# Mutating an antibody Fv against Ambispora 1969_t:CDS:1

The target is 1969_t:CDS:1 from Ambispora, possibly a single domain of that protein.

Target sequence: MSHLRPNIQKRPFTENEKRAIISMYLRYGPSWTLIASNLPGRSALMVKNFWYNMDERVRIRVKMSIARLI

Starting heavy chain (HC) and light chain (LC), each numbered sequentially: VH: QVQLQESGPGLVKPSQTLSLTCTVSGYSISNQYVWNWIRQHPGKGLEWIGYILSEGRTSYNPSLKSRVTISRDTSKNQFSLKLSSVTAADTAVYYCARERLYLQYWGQGTLVTVSS VL: DVVMTQSPLSLPVTLGQPASISCRSSQSLEDIVGFNTLEWFQQRPGQSPRLLIYGGSSRASGVPDRFSGSGSGTDFTLKISRVEAEDVGVYYCYQSLLSISTFGQGTKLEIK

Predicted structure:
């Protein structure tokens, strides 16, 4: 057990996880704890960091999809 | 087992406020879920009213938004619907439902009749 | 507002025969990452609605495999391969693309 150092390195989000984060953001907005609760093994901080570290063009497209509904 | 139960007056007079409560058992309303109200008017089918997130943010059907308030009471494990200025058109069966990505758990529904 | 239009609104079917219900949305329900934000519900007489299909095509837990969903974008179909007596009820499509959701009008399935 002690030789199995917990994997404290943040593993990259899978493509499915990335898509799920974006889809949930489109519906719920920046509810990081809600979004993370649907992603096993992921914290709200990890999800928030993913959102703010993603390509700015992608973030803009997501925000514009929301803004079309005013 | 998660269970949702609607409660409130079955008869409401026109121009008054319809007030319903959904009592949640087997699960904490403070957990990260989305709490919905849906109604079913005879002859029209299902109509989404709105939701409240566990952190208190809401989204409402635009056709009802001016008259609707959804709120929560975490100490009682309940969330509630208020619909003001009701008319006969608001007669419906009202459902509460829990959403985790989709609307999987529904209450049994409660009929509210708006009549003089 | 996203308008959801079902057809037919009334669907009489002979036991053991297939049934097909169409749902059309006024705008694409495919979000920017390709997920179809379309669900199907069944409501048997006197009961609360029951989730059948999510994501346009994925069956919910406990739903028989005679139910299938297909389609994408603006056009979706629910199929029942062999209608059974217990399938009588009203079927609804439902969209959750953004923060505001809408139901279709419902399709009443009856055994003739």
């Amino acid at each position: 057990m002690s030789h199995l150092r917990p994997n404290i390195q943040k593993r990259p989000f899978t493509e499915n996880e990335k898509r799920a984060i974006i889809s949930m953001y489109l519906r719920y907005g920046p509810s990081w704890t809600l979004i993370a609760s649907n992603l096993p093994g992921r914290s709200a901080l990890m999800v928030k960091n993913f959102w703010y570290n993603m390509d700015e063009r992608v973030r803009i497209r997501v925000k514009m999809s929301i803004a079309r509904l005013i | 087992q998660v269970q949702l139960q609607e409660s409130g007056p079955g008869l409401v007079k026109p121009s008054q406020t319809l007030s319903l409560t959904c009592t949640v058992s087997g699960y904490s309303i403070s957990n990260q879920y989305v709490w919905n109200w849906i109604r079913q008017h005879p002859g029209k089918g299902l109509e989404w009213i709105g939701y409240i997130l566990s952190e208190g943010r809401t989204s409402y059907n635009p056709s009802l938004k001016s008259r609707v308030t959804i709120s929560r009471d975490t100490s009682k494990n309940q969330f509630s619907l208020k619909l003001s200025s009701v008319t006969a058109a608001d007669t419906a069966v009202y459902y509460c439902a829990r959403e985790r990505l989709y609307l999987q758990y529904w209450g049994q529904g409660t009929l509210v009749t708006v009549s003089s | 507002d996203v308008v959801m239009t079902q057809s037919p609104l009334s669907l009489p079917v002979t036991l053991g025969q297939p049934a097909s219900i169409s749902c059309r949305s006024s705008q694409s329900l495919e979000d920017i990452v390709g997920f179809n934000t379309l669900e199907w519900f069944q409501q048997r007489p006197g009961q609360s609605p029951r989730l059948l299909i999510y994501g346009g095509s994925s069956r919910a837990s406990g739903v028989p495999d005679r139910f299938s969903g297909s389609g994408s974008g603006t056009d979706f179909t629910l199929k029942i391969s062999r209608v059974e007596a217990e399938d009588v009820g009203v079927y609804y499509c439902y969209q959750s693309l953004l923060s505001i959701s809408t139901f279709g009008q419902g399709t009443k399935l009856e055994i003739k």

Every structure and change in binding described here is a prediction, not a measurement.

## 1. HC Y51G

HC Tyr51, in CDR-H2, hydrogen-bonds to the backbone of target Arg27. The predicted verdict on Y51G is an impaired binder, so the starting design remains the current lead.

The variant cannot be placed reliably on the target. Glycine probably costs both the hydrogen bond and the ring's support for neighbouring residues.

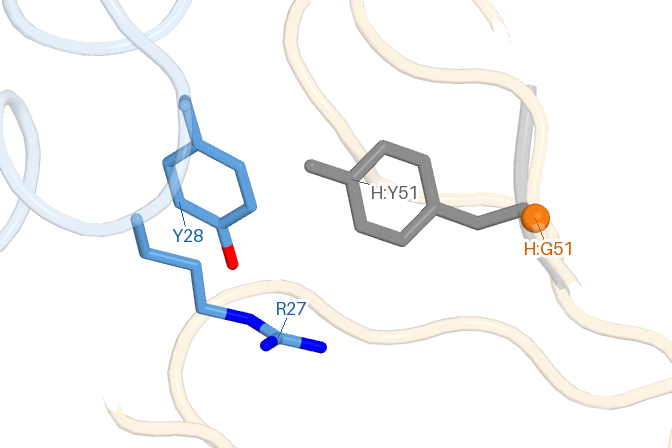
HC Y51G overlaid on the earlier pose near target Arg27 and Tyr28, with the old side chain gray, the new residue orange and the target blue. Here and below, any dashes link polar atoms that lie close in one sampled model; the text counts only contacts that most of the models share.

## 2. LC I32E

LC Ile32, in CDR-L1, rests against target Ile22 and Val62. Modelling suggests that I32E renders the binder less potent than the current lead, and it is dropped.

No dependable bound structure emerges. A likely cause is that glutamate would have to shed water from its charge to sit against these nonpolar side chains.

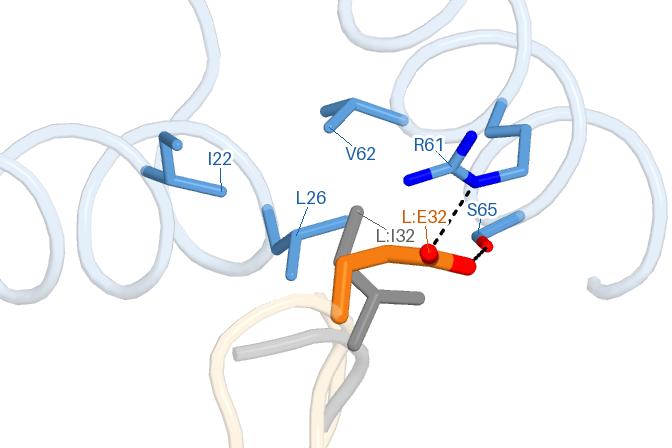
LC I32E with target Ile22, Leu26, Arg61 and Val62.

## 3. HC Q32V

HC Gln32, in CDR-H1, lies against target Thr33, Leu34 and Ser37, hydrogen-bonding to Thr33 and the Ser37 backbone. Q32V strengthens the predicted association, and this variant becomes the current lead.

Valine touches the same residues without the hydrogen bonds, while LC Gln27 gains one to target Arg68. Exposed hydrogen bonds compete with water, so a compact, less flexible side chain may serve this helix better.

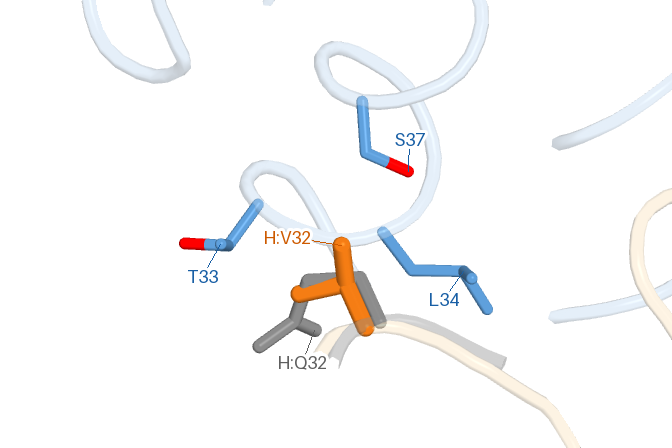
HC Q32V with target Thr33, Leu34 and Ser37.

## 4. LC F35N

LC Phe35, in CDR-L1, contacts target Arg19 and Ser23. The F35N substitution enhances predicted affinity and joins HC Q32V in the current lead.

Asparagine hydrogen-bonds to target Ser23, and the bond from LC Gln27 to target Arg68 disappears. A small amide plausibly suits this polar stretch of helix better than a bulky ring.

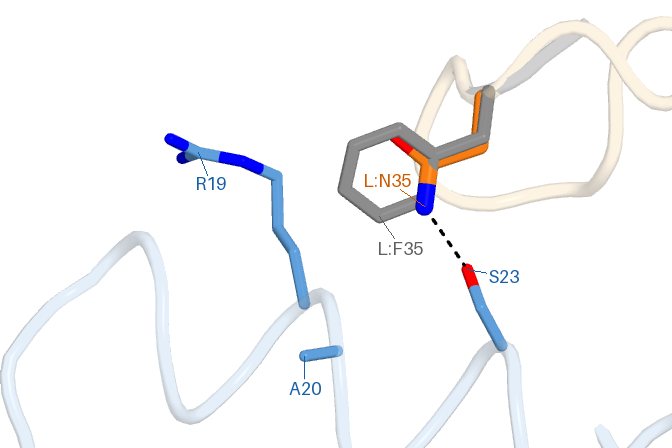
LC F35N with target Arg19, Ala20 and Ser23.

## 5. HC L101Y

HC Leu101, in CDR-H3, nestles against target Met24 and Asn38. The L101Y variant is computed to be a poorer binder than the current lead, so leucine stays.

Tyrosine still meets target Met24 but leaves Asn38. Its long, flat ring may be unable to follow the surface as a branched side chain does.

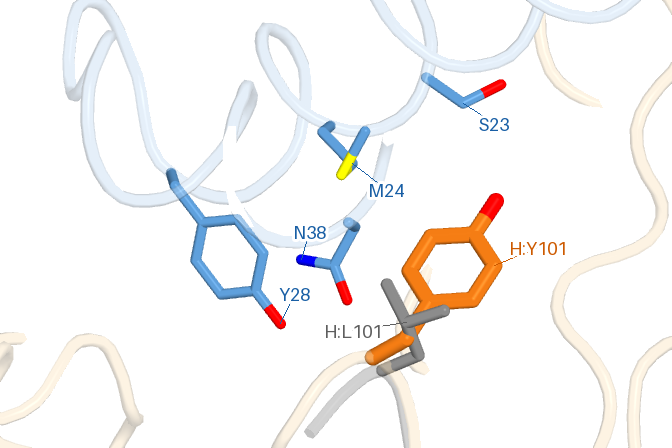
HC L101Y with target Met24, Tyr28 and Asn38.

## 6. LC S96Y

LC Ser96, in CDR-L3, sits against target Arg27. S96Y is expected to make binding far weaker than in the current lead and is rejected.

Tyrosine also touches target Arg27, so the contacts alone do not explain the drop. Perhaps the ring crowds this arginine, which also forms a salt bridge with HC Glu99 and a hydrogen bond with LC Ser101.

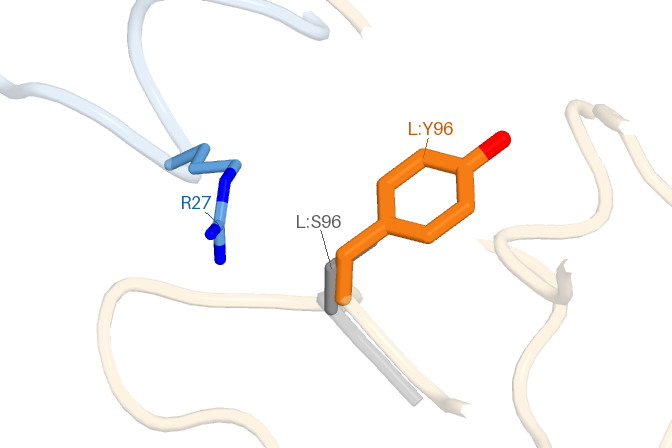
LC S96Y beside target Arg27.

## 7. LC L98I

LC Leu98, in CDR-L3, contacts target Leu26 and Ile66, and its backbone hydrogen-bonds to target Arg27. L98I leaves the modelled association about the same, and the current lead keeps leucine.

Isoleucine preserves the backbone bond but shifts to target Leu69, which LC Leu97 now touches too. One set of hydrophobic contacts seems to be traded for another of similar value.

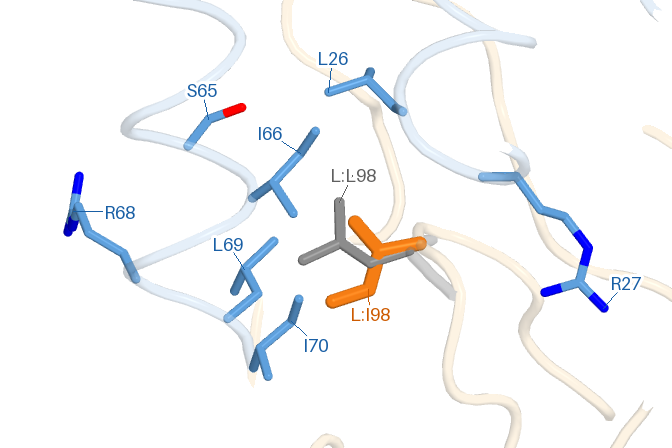
LC L98I with target Leu26, Arg27, Ile66 and Leu69.

## 8. HC L103D

HC Leu103, in CDR-H3, has no lasting contact with the target. The L103D substitution sharply reduces predicted affinity and is discarded.

Aspartate does not engage the target either. However, HC Glu99 stops packing against target Tyr28, and hydrogen bonds vanish from HC Arg100 to target Asn38 and from the LC Leu98 backbone to target Arg27. HC Tyr51 gains contact with target Tyr28. These scattered changes suggest that leucine supports the binding loops from behind, where a charge is disruptive.

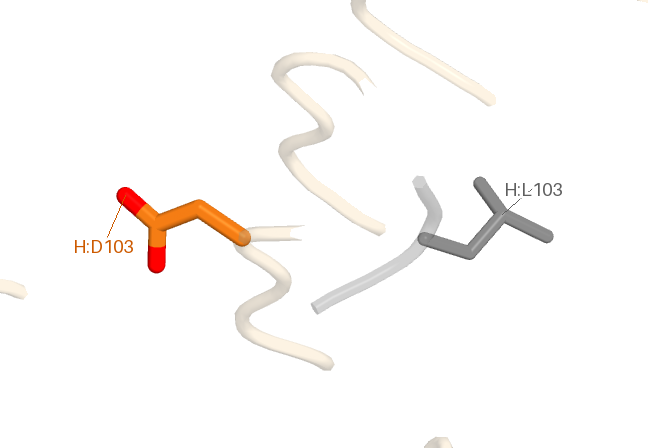
HC L103D, with the earlier binder overlaid on the new pose and no target residue near enough to draw.

## 9. HC L53S

HC Leu53, in CDR-H2, leans on target Tyr28. The prediction for L53S is a severely impaired binder, and the current lead stands.

Serine only grazes target Leu34. HC Glu55 gains hydrogen bonds to the backbone of target Thr33 and Leu34, and HC Arg57 meets target Pro30, but these apparently cannot replace the hydrophobic cover on target Tyr28.

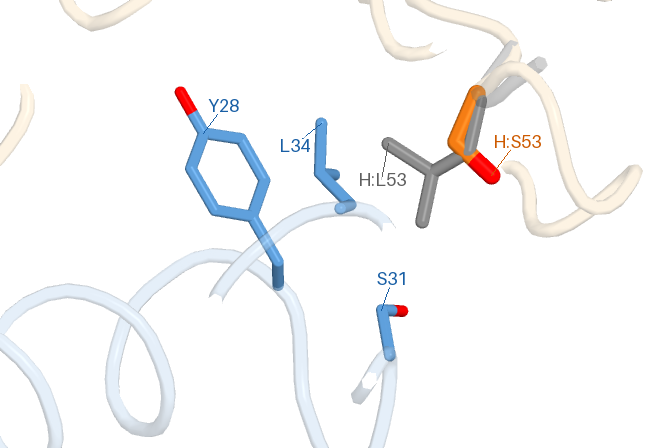
HC L53S with target Tyr28, Ser31 and Leu34.

## 10. HC R100H

HC Arg100, in CDR-H3, hydrogen-bonds to target Asn38 and the backbone of target Ser37. R100H is predicted to leave the binder about as potent as the current lead, which retains arginine.

Histidine keeps only the bond to target Asn38, suggesting that the bond to Ser37 adds little.

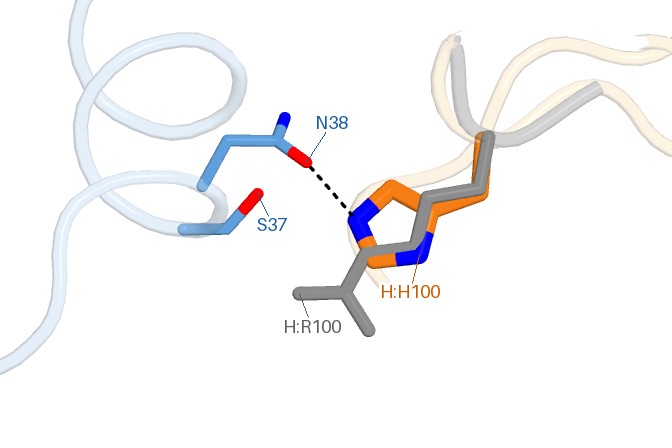
HC R100H with target Ser37 and Asn38.

## 11. HC E55D/R100Y/L101K

HC Glu55, in CDR-H2, hydrogen-bonds to target Ser31. HC Arg100 bonds to target Ser37 and Asn38, while HC Leu101 touches target Met24 and Asn38. Relative to the current lead, E55D/R100Y/L101K greatly weakens the computed association and is set aside.

Aspartate keeps the bond to target Ser31. Tyrosine bonds to the target Ser37 backbone but merely rests against Asn38, and lysine keeps Asn38 while losing Met24. HC Arg57 exchanges its bond to the target Tyr28 backbone for contact with Pro30. Placing a charge near methionine may be costly, but no single mutation can be blamed.

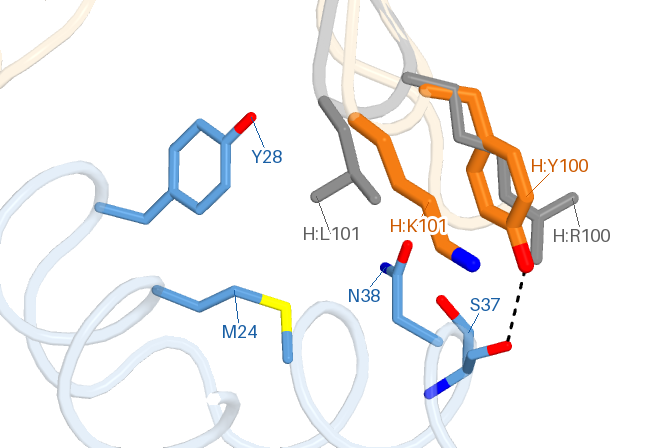
HC R100Y/L101K with target Met24, Tyr28, Ser37 and Asn38.

## 12. HC S54D with LC L29V/L98V

Neither HC Ser54, in CDR-H2, nor LC Leu29, in CDR-L1, consistently touches the target. LC Leu98 contacts target Leu26 and Ile66 and bonds through its backbone to Arg27. Together the substitutions enhance predicted affinity, and all enter the current lead.

LC Val98 keeps leucine's contacts and adds target Leu69 and Ile70, while the other new residues still lack steady contacts. HC Arg57 meets target Pro30, and LC Gln27 meets target Leu69. HC Val34 leaves target Leu34, and LC Asn35 now touches target Ser23 without a hydrogen bond. The shorter valine may let CDR-L3 settle closer, although its contribution is not isolated.

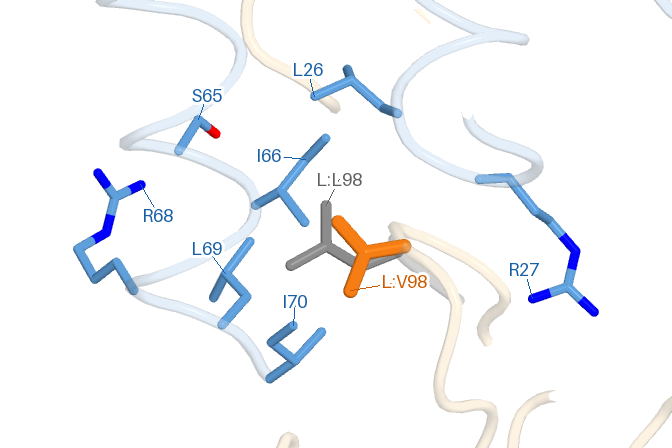
LC L98V with target Leu26, Arg27, Ile66, Leu69 and Ile70.

## 13. LC V33L

LC Val33, in CDR-L1, lies against target Arg19 and Ile22. The computed verdict on V33L is a weaker binder than the current lead, so valine stays.

Leucine reaches the same residues, but LC Asp31 loses its hydrogen bond to target Ser23. The extra bulk may nudge the loop out of position.

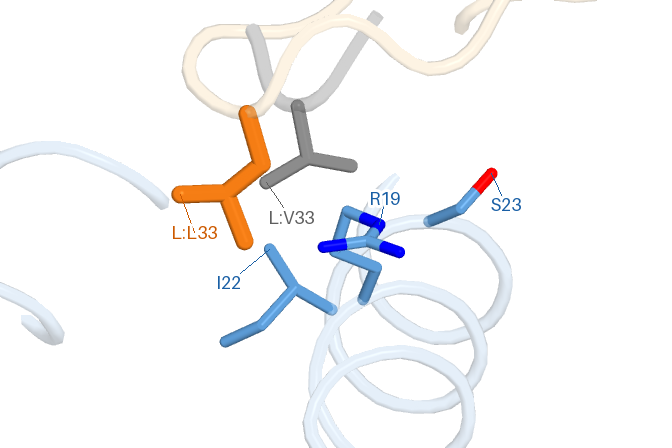
LC V33L with target Arg19, Ile22 and Ser23.

## 14. LC L97F

LC Leu97, in CDR-L3, touches target Leu69. L97F is expected to render the binder less potent than the current lead and is not kept.

Phenylalanine maintains that contact, but LC Ile100 parts from target Ile70. Accommodating the ring seems to cost packing further along the loop.

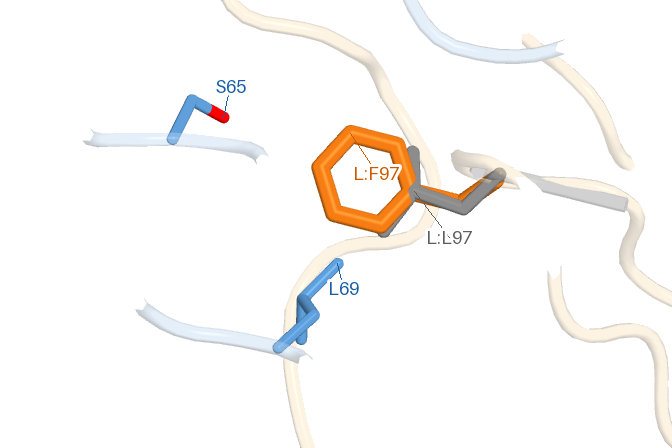
LC L97F with target Ser65 and Leu69.

## 15. LC S99I

LC Ser99, in CDR-L3, lightly brushes target Leu26, Arg27 and Ile70. S99I weakens the predicted association, leaving the current lead unchanged.

Isoleucine contacts target Arg27, Ile66 and Ile70, and its backbone hydrogen-bonds to that of Leu26. HC Leu53 gains target Leu34, and LC Ile100 gains target Leu69. Yet HC Arg57 loses its bond to the target Tyr28 backbone, while LC Gln27 and Ile32 leave target Leu69 and Val62, respectively. The local gains may come from shifting the whole target unfavourably.

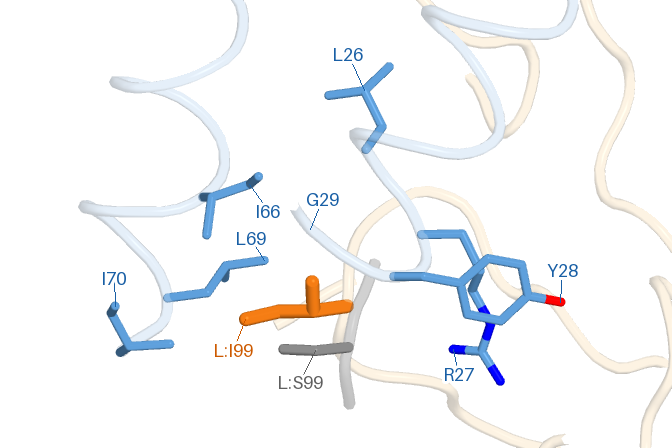
LC S99I with target Leu26, Arg27, Ile66 and Ile70.

## 16. LC S99Y

The same LC Ser99, skimming target Leu26, Arg27 and Ile70, now becomes tyrosine. The substitution reduces modelled affinity relative to the current lead, and serine remains.

Tyrosine lies against target Ile66 and Ile70, which does not itself explain the decline. Taken with isoleucine, it suggests that this position suits a small residue.

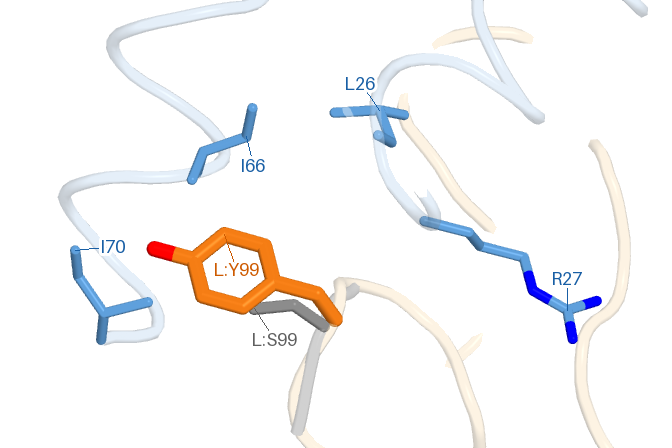
LC S99Y with target Leu26, Arg27, Ile66 and Ile70.

## 17. HC V34I with LC L97S/V98Q

HC Val34, in CDR-H1, touches target Tyr28, and LC Leu97 touches target Leu69. LC Val98 sits among target Leu26, Ile66, Leu69 and Ile70, with its backbone bonded to Arg27. The variant is predicted to be a much poorer binder than the current lead and is rejected.

Its placement is too uncertain to assign contacts. Serine and glutamine probably match the hydrophobic patch poorly, though HC V34I could also contribute.

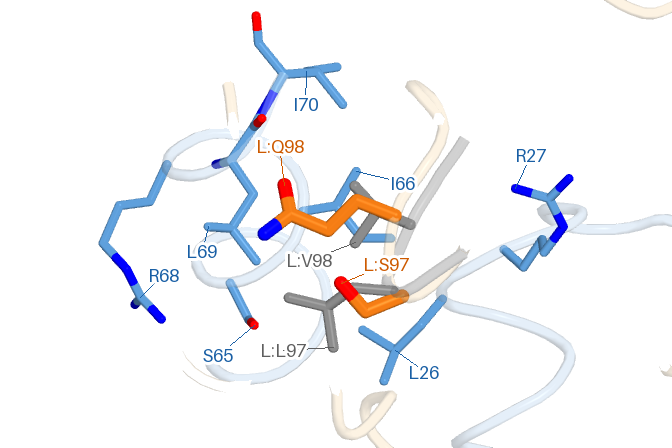
LC L97S/V98Q overlaid on the earlier pose near target Leu26, Arg27, Ile66, Leu69 and Ile70.

## The final design and what the target wants

The best design is variant 12, carrying HC Q32V/S54D and LC L29V/F35N/L98V. It is predicted to bind far better than the start, with a confidently modelled interface.

Final sequences: VH: QVQLQESGPGLVKPSQTLSLTCTVSGYSISNVYVWNWIRQHPGKGLEWIGYILDEGRTSYNPSLKSRVTISRDTSKNQFSLKLSSVTAADTAVYYCARERLYLQYWGQGTLVTVSS VL: DVVMTQSPLSLPVTLGQPASISCRSSQSVEDIVGNNTLEWFQQRPGQSPRLLIYGGSSRASGVPDRFSGSGSGTDFTLKISRVEAEDVGVYYCYQSLVSISTFGQGTKLEIK

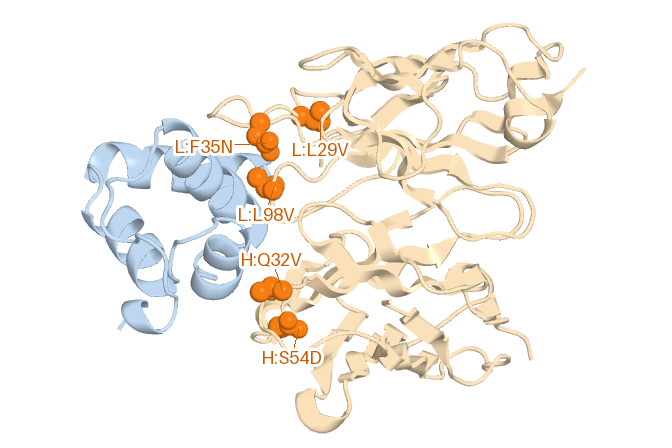
The final complex, with the target pale blue, the binder pale orange and side chains that differ from the start as orange spheres.

At the centre of the site, the predictions favor preserving the surroundings of target Arg27 and Tyr28: a hydrogen-bonding tyrosine at HC 51, a hydrophobic leucine at HC 53 and a small serine at LC 96. HC Glu99, HC Arg57 and LC Ser101 add polar contacts there, although no mutation tests them.

Around this centre, they favor aliphatic side chains of modest size. These include LC Ile32 and Val33 against target Ile22, HC Leu101 against target Met24, and HC Val32 near target Ser37. LC Leu97 and Val98 cover the patch formed by target Leu26, Ile66, Leu69 and Ile70. Polar partners suit other spots, with asparagine at LC 35 beside target Ser23, and arginine or histidine at HC 100 bonding to target Asn38.

The predictions argue against charged or polar groups on the hydrophobic patches, extra bulk at LC 33, 96, 97 and 99 or HC 101, and an acidic replacement for HC Leu103. Overall, they favor side chains that fit without disturbing their neighbours over those that simply add contacts.